Designing a minibinder against archaeal transcription factor E

The target is transcription factor E from a Thermoprotei archaeon: MIDRREVLVQVGGLVLGEVAKMILELLLRRGEMTDEELSSELNMPVNDVRRVLHKLFEMQLVRYRRVRDPKVGWYSYFWRVTDERPEIVLEQRKRKVVEKLKELLRYETENSFFACPQCRARYTYSEALSSMFQCPACGSYLEEYDNSKRVRALRELIERLASLKIE

The starting binder is: QRFEERIRELREVAEQGNEQSIIVLIFVLEFMEEEYARVGRRNRRIRREYERIIEELIELLIELLEK

Modelled complex:
Amino acid sequence: MIDRREVLVQVGGLVLGEVAKMILELLLRRGEMTDEELSSELNMPVNDVRRVLHKLFEMQLVRYRRVRDPKVGWYSYFWRVTDERPEIVLEQRKRKVVEKLKELLRYETENSFFACPQCRARYTYSEALSSMFQCPACGSYLEEYDNSKRVRALRELIERLASLKIE
Amino acid sequence: QRFEERIRELREVAEQGNEQSIIVLIFVLEFMEEEYARVGRRNRRIRREYERIIEELIELLIELLEK
Repeated sequence: MIDRREVLVQVGGLVLGEVAKMILELLLRRGEMTDEELSSELNMPVNDVRRVLHKLFEMQLVRYRRVRDPKVGWYSYFWRVTDERPEIVLEQRKRKVVEKLKELLRYETENSFFACPQCRARYTYSEALSSMFQCPACGSYLEEYDNSKRVRALRELIERLASLKIE
Repeated sequence: QRFEERIRELREVAEQGNEQSIIVLIFVLEFMEEEYARVGRRNRRIRREYERIIEELIELLIELLEK
């Protein structure tokens, strides 16, 4: 059984680090919190908390509602973990990953690649030709890069993910 | 340096070997692909770091699904 809340916490932590993980855990426990409340609970400067909250918002892992204080006219922002139709959202995100992997597979199969043996960066044939087969960063001659393992891996991943169901 | 720690963390998640780990890695992959799409071509170091993470994530997912 998939714990959807734990998935969101783990993703936030893996992408944005420990502070993001702690924020998500607090929001799941408390429901809604302001940045000031999170700052107090985490014993962190509020600006650091705000920076992480905005990154979490960009990832669509949190949402907020805005409330105007009628006495002073200032807005308070109440943050929460996004949870609208979690099973539907997770299945839609899986399908988006499959479609992006298909785009990556096309890119990998439609191009030939070269790599810098020193920098390890990859370039398409067109990019390598434009630089006369020399690494733009360090000047080393580029070598042919065999991407057949990557193509096989992408095909297998796409097939398995397309058959996987998230309930 | 920070990316190397990220790679280690991703491997630890994959080693748990359960269905939740697969879902977590899928969402991390989706996020990294979105960030990579936004990185300008002139930022070669940053692009290379995202490419490394995306490559590692794909390999981890394959290994996990083979189990």

All structures and effects on binding here are predictions from modelled interfaces, not measurements.

Problem: With the starting binder as the parent sequence, what does I22M+V24A do?

Solution: It is predicted to diminish binding. Binder M22 gains a fuller contact with target L164, but the smaller A24 keeps only target Q10 and loses V7. That lost hydrophobic contact may outweigh the gain, and neither edit is kept.

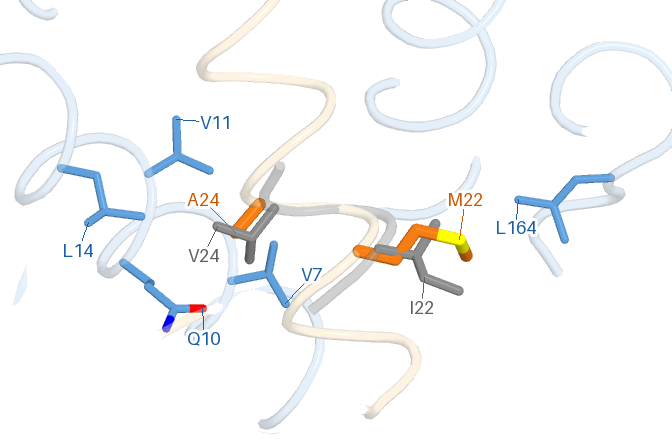
V24A and I22M, with old side chains gray, new ones orange, and target residues, including V7, Q10 and L164, blue. Here and below, any dashes link polar atoms that lie close in one sampled model; only those that persist from model to model count as bonds in the text.

Problem: How does L10P+F31K compare with the parent sequence?

Solution: This mutant is predicted to be deleterious and is dropped. Binder P10 nearly loses target L14, and K31 retains target V15 but not M59. Proline probably disturbs the first helix, while lysine brings charge to a nonpolar patch.

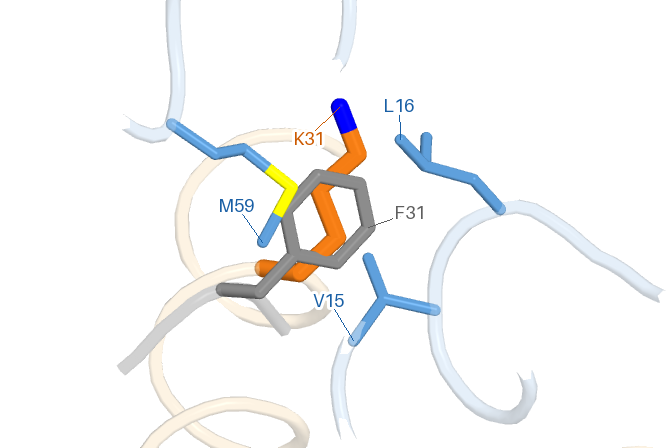
F31K beside target V15, L16 and M59.

Problem: What follows from R6Q+L65F?

Solution: The pair is predicted to boost binding greatly, and both edits enter the parent sequence. Binder Q6 hydrogen-bonds to the backbone of target V15 as well as L14. The ring of F65 keeps leucine's contact with target R160 and adds L157 and L161, plausibly covering more hydrophobic surface. Either edit could account for the gain.

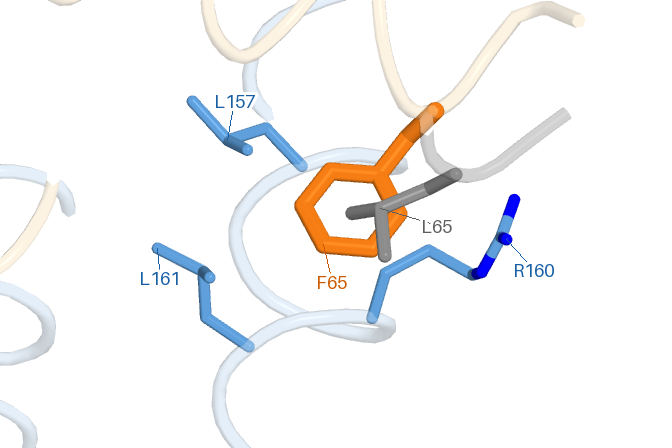
L65F with target L157, R160 and L161.

Problem: How does Q16L+F27D fare?

Solution: It is predicted to be strongly deleterious and is discarded. Binder position 16 makes no lasting contact either way. F27 lies among target V7, L8, V11, L90 and R93, whereas D27 keeps V11 and forms salt bridges with target R85 and R93. These apparently cannot replace the ring's hydrophobic packing.

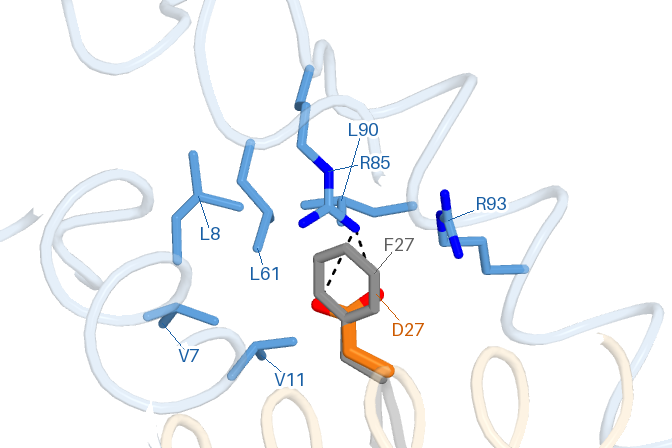
F27D amid target V7, L8, V11, R85, L90 and R93.

Problem: What is the effect of L10E+I22W?

Solution: Binding is predicted to diminish, so the parent sequence stands. Binder W22 reaches target L157, R160 and L161, and E10 still meets target L14. However, the binder shifts and its Q6 loses the hydrogen bonds to the target backbone, which may cost more than tryptophan adds.

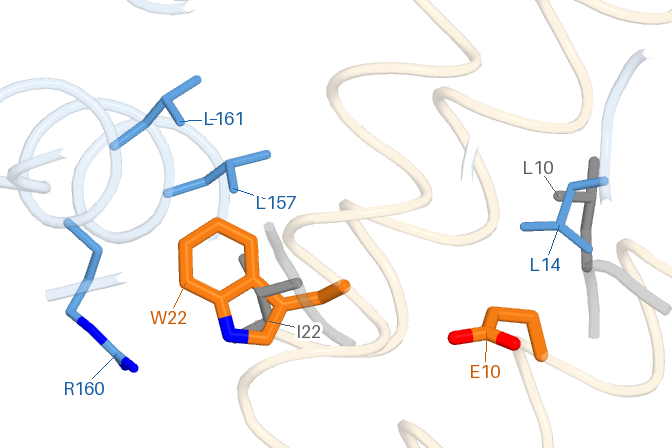
I22W and L10E near target L14, L157, R160 and L161, with the old binder overlaid on the new pose.

Problem: What happens with F27D+E55Q?

Solution: This mutant is predicted to diminish binding sharply and is set aside. Binder D27 again gives up target V7, L8 and L90, while Q55 loses glutamate's salt bridge to target R150. The recurring large loss suggests that F27D is the main cause, though it never appears alone.

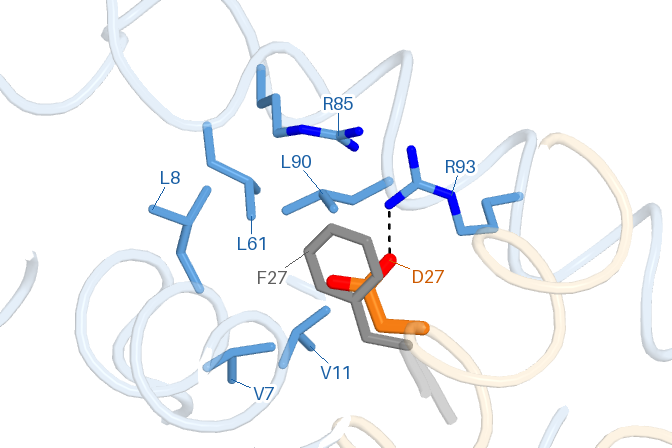
F27D facing target V7, L8, V11, L90 and R93.

Problem: Where does E9Y+I62E leave the design?

Solution: The edits are predicted to be highly deleterious, and neither is retained. Binder Y9 settles against target L14, but E62 keeps only A153 of isoleucine's contacts with target A153 and L157. A carboxylate probably suits this nonpolar helix face poorly.

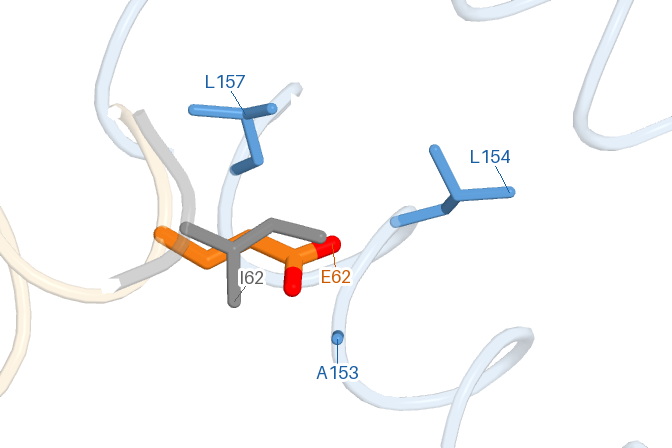
I62E against target A153, L154 and L157.

Problem: What does I26M+E30M do to binding?

Solution: It is predicted to be beneficial, and both edits join the parent sequence. Binder M26 leaves target K94, keeps L161 and adds R160 and L164. M30 gives up a salt bridge to target R93 but lies along L90, R93, K94, V97 and L161. Flexible methionines seem to fit among these leucines and the aliphatic stems of the basic residues.

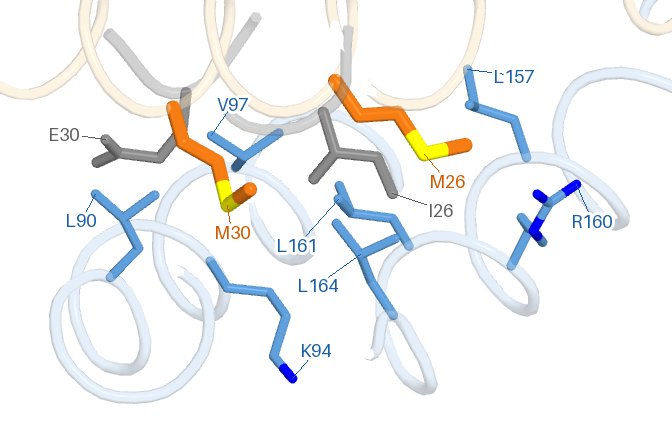
E30M and I26M among target L90, K94, V97, R160, L161 and L164.

Problem: How does the binder respond to Q1M+V13Q?

Solution: The mutant is predicted to be deleterious and goes no further. Binder position 1 stays free of the target, while Q13 loses valine's contact with target L14 and binder Q6 loses its hydrogen bonds. A small nonpolar residue at 13 may help seat the first helix.

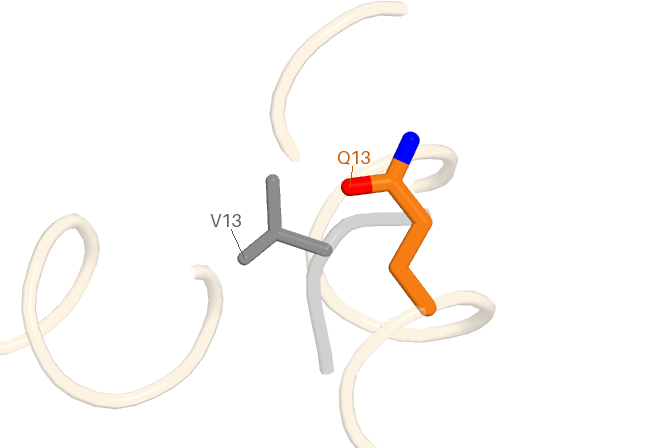
V13Q, with the old binder overlaid on the new pose and no target residue near enough to draw.

Problem: What comes of V24T+A37E?

Solution: The result is predicted to be neutral, leaving the parent sequence unchanged. Binder T24 loosens valine's hold on target V7 and Q10, and E37 only grazes target R93 and K96. Threonine's similar branched shape may make it tolerable.

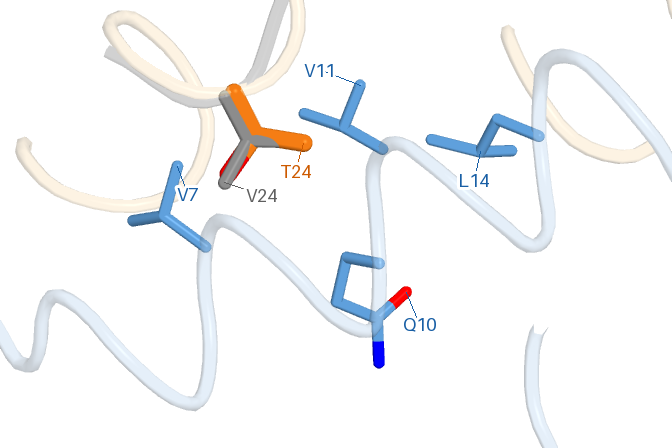
V24T near target V7, Q10, V11 and L14.

Problem: What is expected of E9I+E59K?

Solution: It is predicted to diminish binding greatly and is rejected. Binder I9 makes closer contact with target L14, while K59 loses glutamate's salt bridge to target R150. With the other contacts intact, repulsion between lysine and that arginine is a plausible cause, although the edits are not separated.

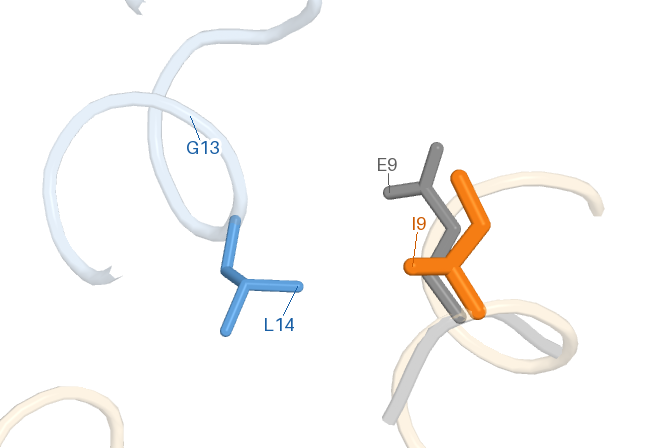
E9I beside target G13 and L14.

Problem: How does F27Y+R38Y turn out?

Solution: It is predicted to be neutral and is not adopted. Binder Y27 still meets target V7, L164 and I166, suggesting that another aromatic ring can serve. Y38 loses arginine's salt bridge and hydrogen bond to target E58 at no evident net cost.

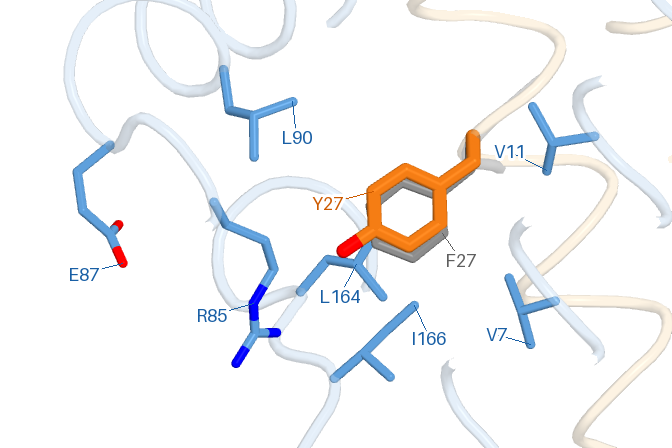
F27Y among target V7, V11, L90, L164 and I166.

Problem: What does V28K+F65R bring?

Solution: It is predicted to be severely deleterious and is dropped. The mutant cannot be placed reliably on the target, so its contacts are unknown. In the parent sequence, V28 nestles among target V11, L14 and V15, and F65 covers target A153, E156, L157 and R160. Adding charge probably disrupts one or both patches.

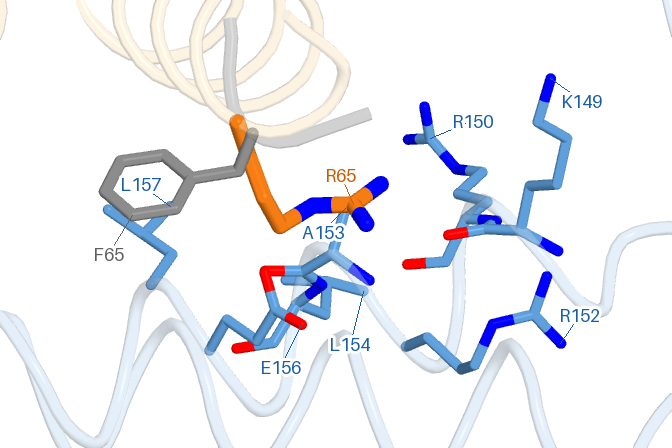
F65R near target R150, A153, E156 and L157, with the mutant overlaid on the earlier design's pose.

Problem: How does M30T+F65M affect the design?

Solution: The predicted effect is neutral, and the parent sequence stays. Binder T30 retains target L90, K94 and V97 while losing R93 and L161. M65 reaches the same target residues as phenylalanine, so position 65 may need nonpolar reach more than a ring.

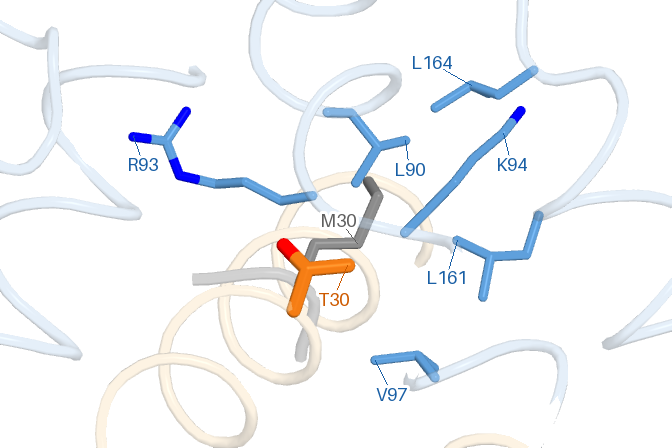
M30T with target L90, R93, K94, V97 and L161.

Problem: What results from E33S+E59L?

Solution: This pair is predicted to be neutral and is not carried forward. Binder S33 loses the salt bridge to target K100 but touches R93, and L59 loses the bridge to target R150. Binder E66 now pairs with R150, perhaps compensating.

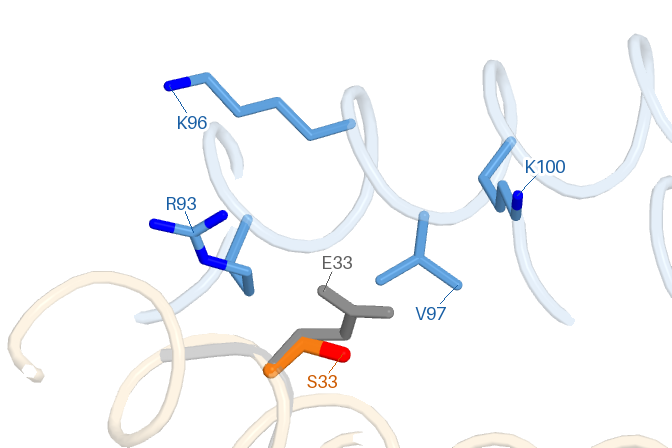
E33S near target R93, K96, V97 and K100.

Problem: And what about E33I+R38E?

Solution: It is predicted to diminish binding markedly and is discarded. Binder I33 trades the salt bridge for nonpolar contact with target K100 and L101, E38 loses target E58, and the binder moves. Since tyrosine at 38 is tolerated without that contact, repulsion from E58 is a likelier cause than the missing bridge alone.

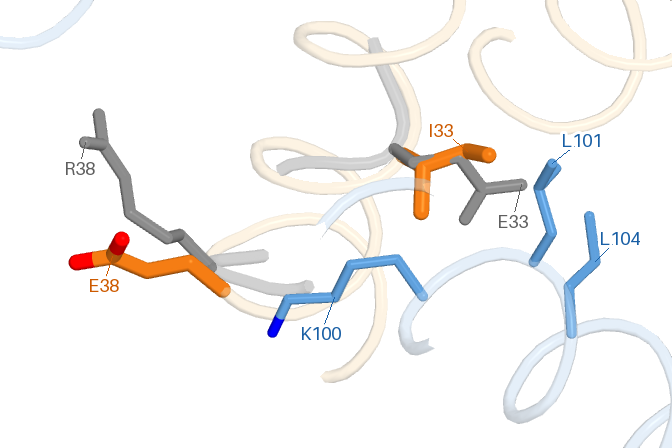
E33I and R38E with target K100, L101 and L104, the old binder overlaid on the new pose.

Problem: How does V28Y+E35S perform?

Solution: It is predicted to be strongly deleterious, so neither edit stays. Binder Y28 keeps target V15 but loses V11 and L14, while position 35 only skims the target before and after. Tyrosine is probably too bulky for the space that valine fills.

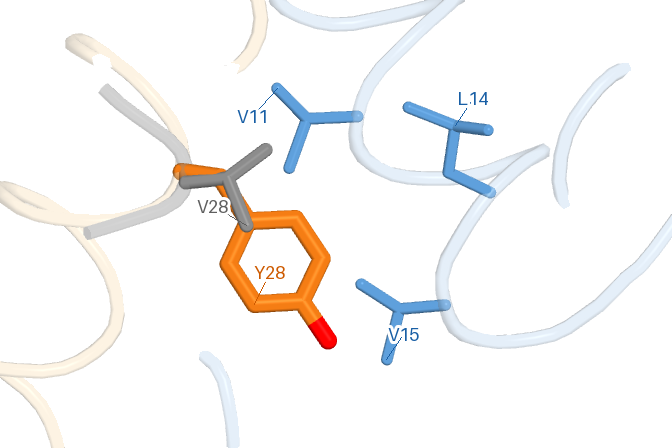
V28Y against target V11, L14 and V15.

Problem: What is the outcome of E9V+Q20H?

Solution: The mutant is predicted to be neutral, and the parent sequence is retained. Binder V9 rests against target L14, and H20 preserves the hydrogen bond to target Q10 while adding E6 and V7. The extra contacts bring no clear benefit.

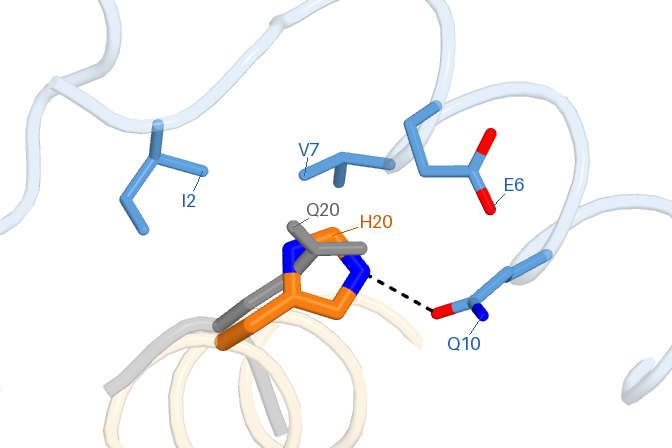
Q20H beside target I2, E6, V7 and Q10.

Problem: How does E33M+I62L compare?

Solution: It is predicted to be neutral and is not kept. As the binder shifts, its M33 meets target K100 and L101 without a salt bridge, and position 62 moves from target R150 and L154 to A153, E156 and L157. Unlike glutamate, leucine appears to preserve the nonpolar character this surface favors.

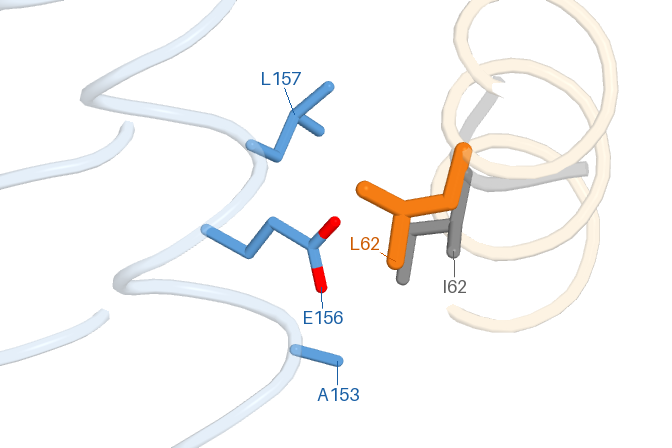
I62L by target A153, E156 and L157, with the old binder overlaid on the new pose.

The best design overall carries R6Q+I26M+E30M+L65F and is predicted to bind far better than the start: QRFEEQIRELREVAEQGNEQSIIVLMFVLMFMEEEYARVGRRNRRIRREYERIIEELIELLIELFEK

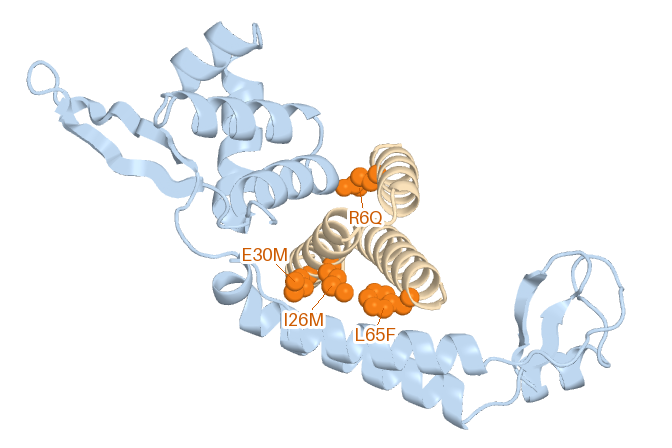
The final complex, with the target pale blue, the binder pale orange and the side chains that differ from the start as orange spheres.

The predictions favor a hydrophobic face on the binder's second helix. That means an aromatic ring at 27 near target V7 and L90, a compact valine at 28 against target V11, L14 and V15, a valine-sized residue at 24 and phenylalanine at 31. Methionines at 26 and 30 are favored together, though threonine at 30 appears tolerable. On the binder's first helix, Q6 bonds to the target backbone while nonpolar L10 and V13 cover target L14. On its third, an aliphatic residue at 62 and phenylalanine or methionine at 65 suit the target helix around L157.

Because the edits come in pairs, these preferences are inferences. The predictions argue against charge at binder positions 27, 28, 31, 62 and 65, bulk at 28 and proline at 10. The salt bridges from binder positions 33, 38 and 59 seem dispensable, but reversing the charge opposite target E58 or R150 accompanies large predicted losses in binding.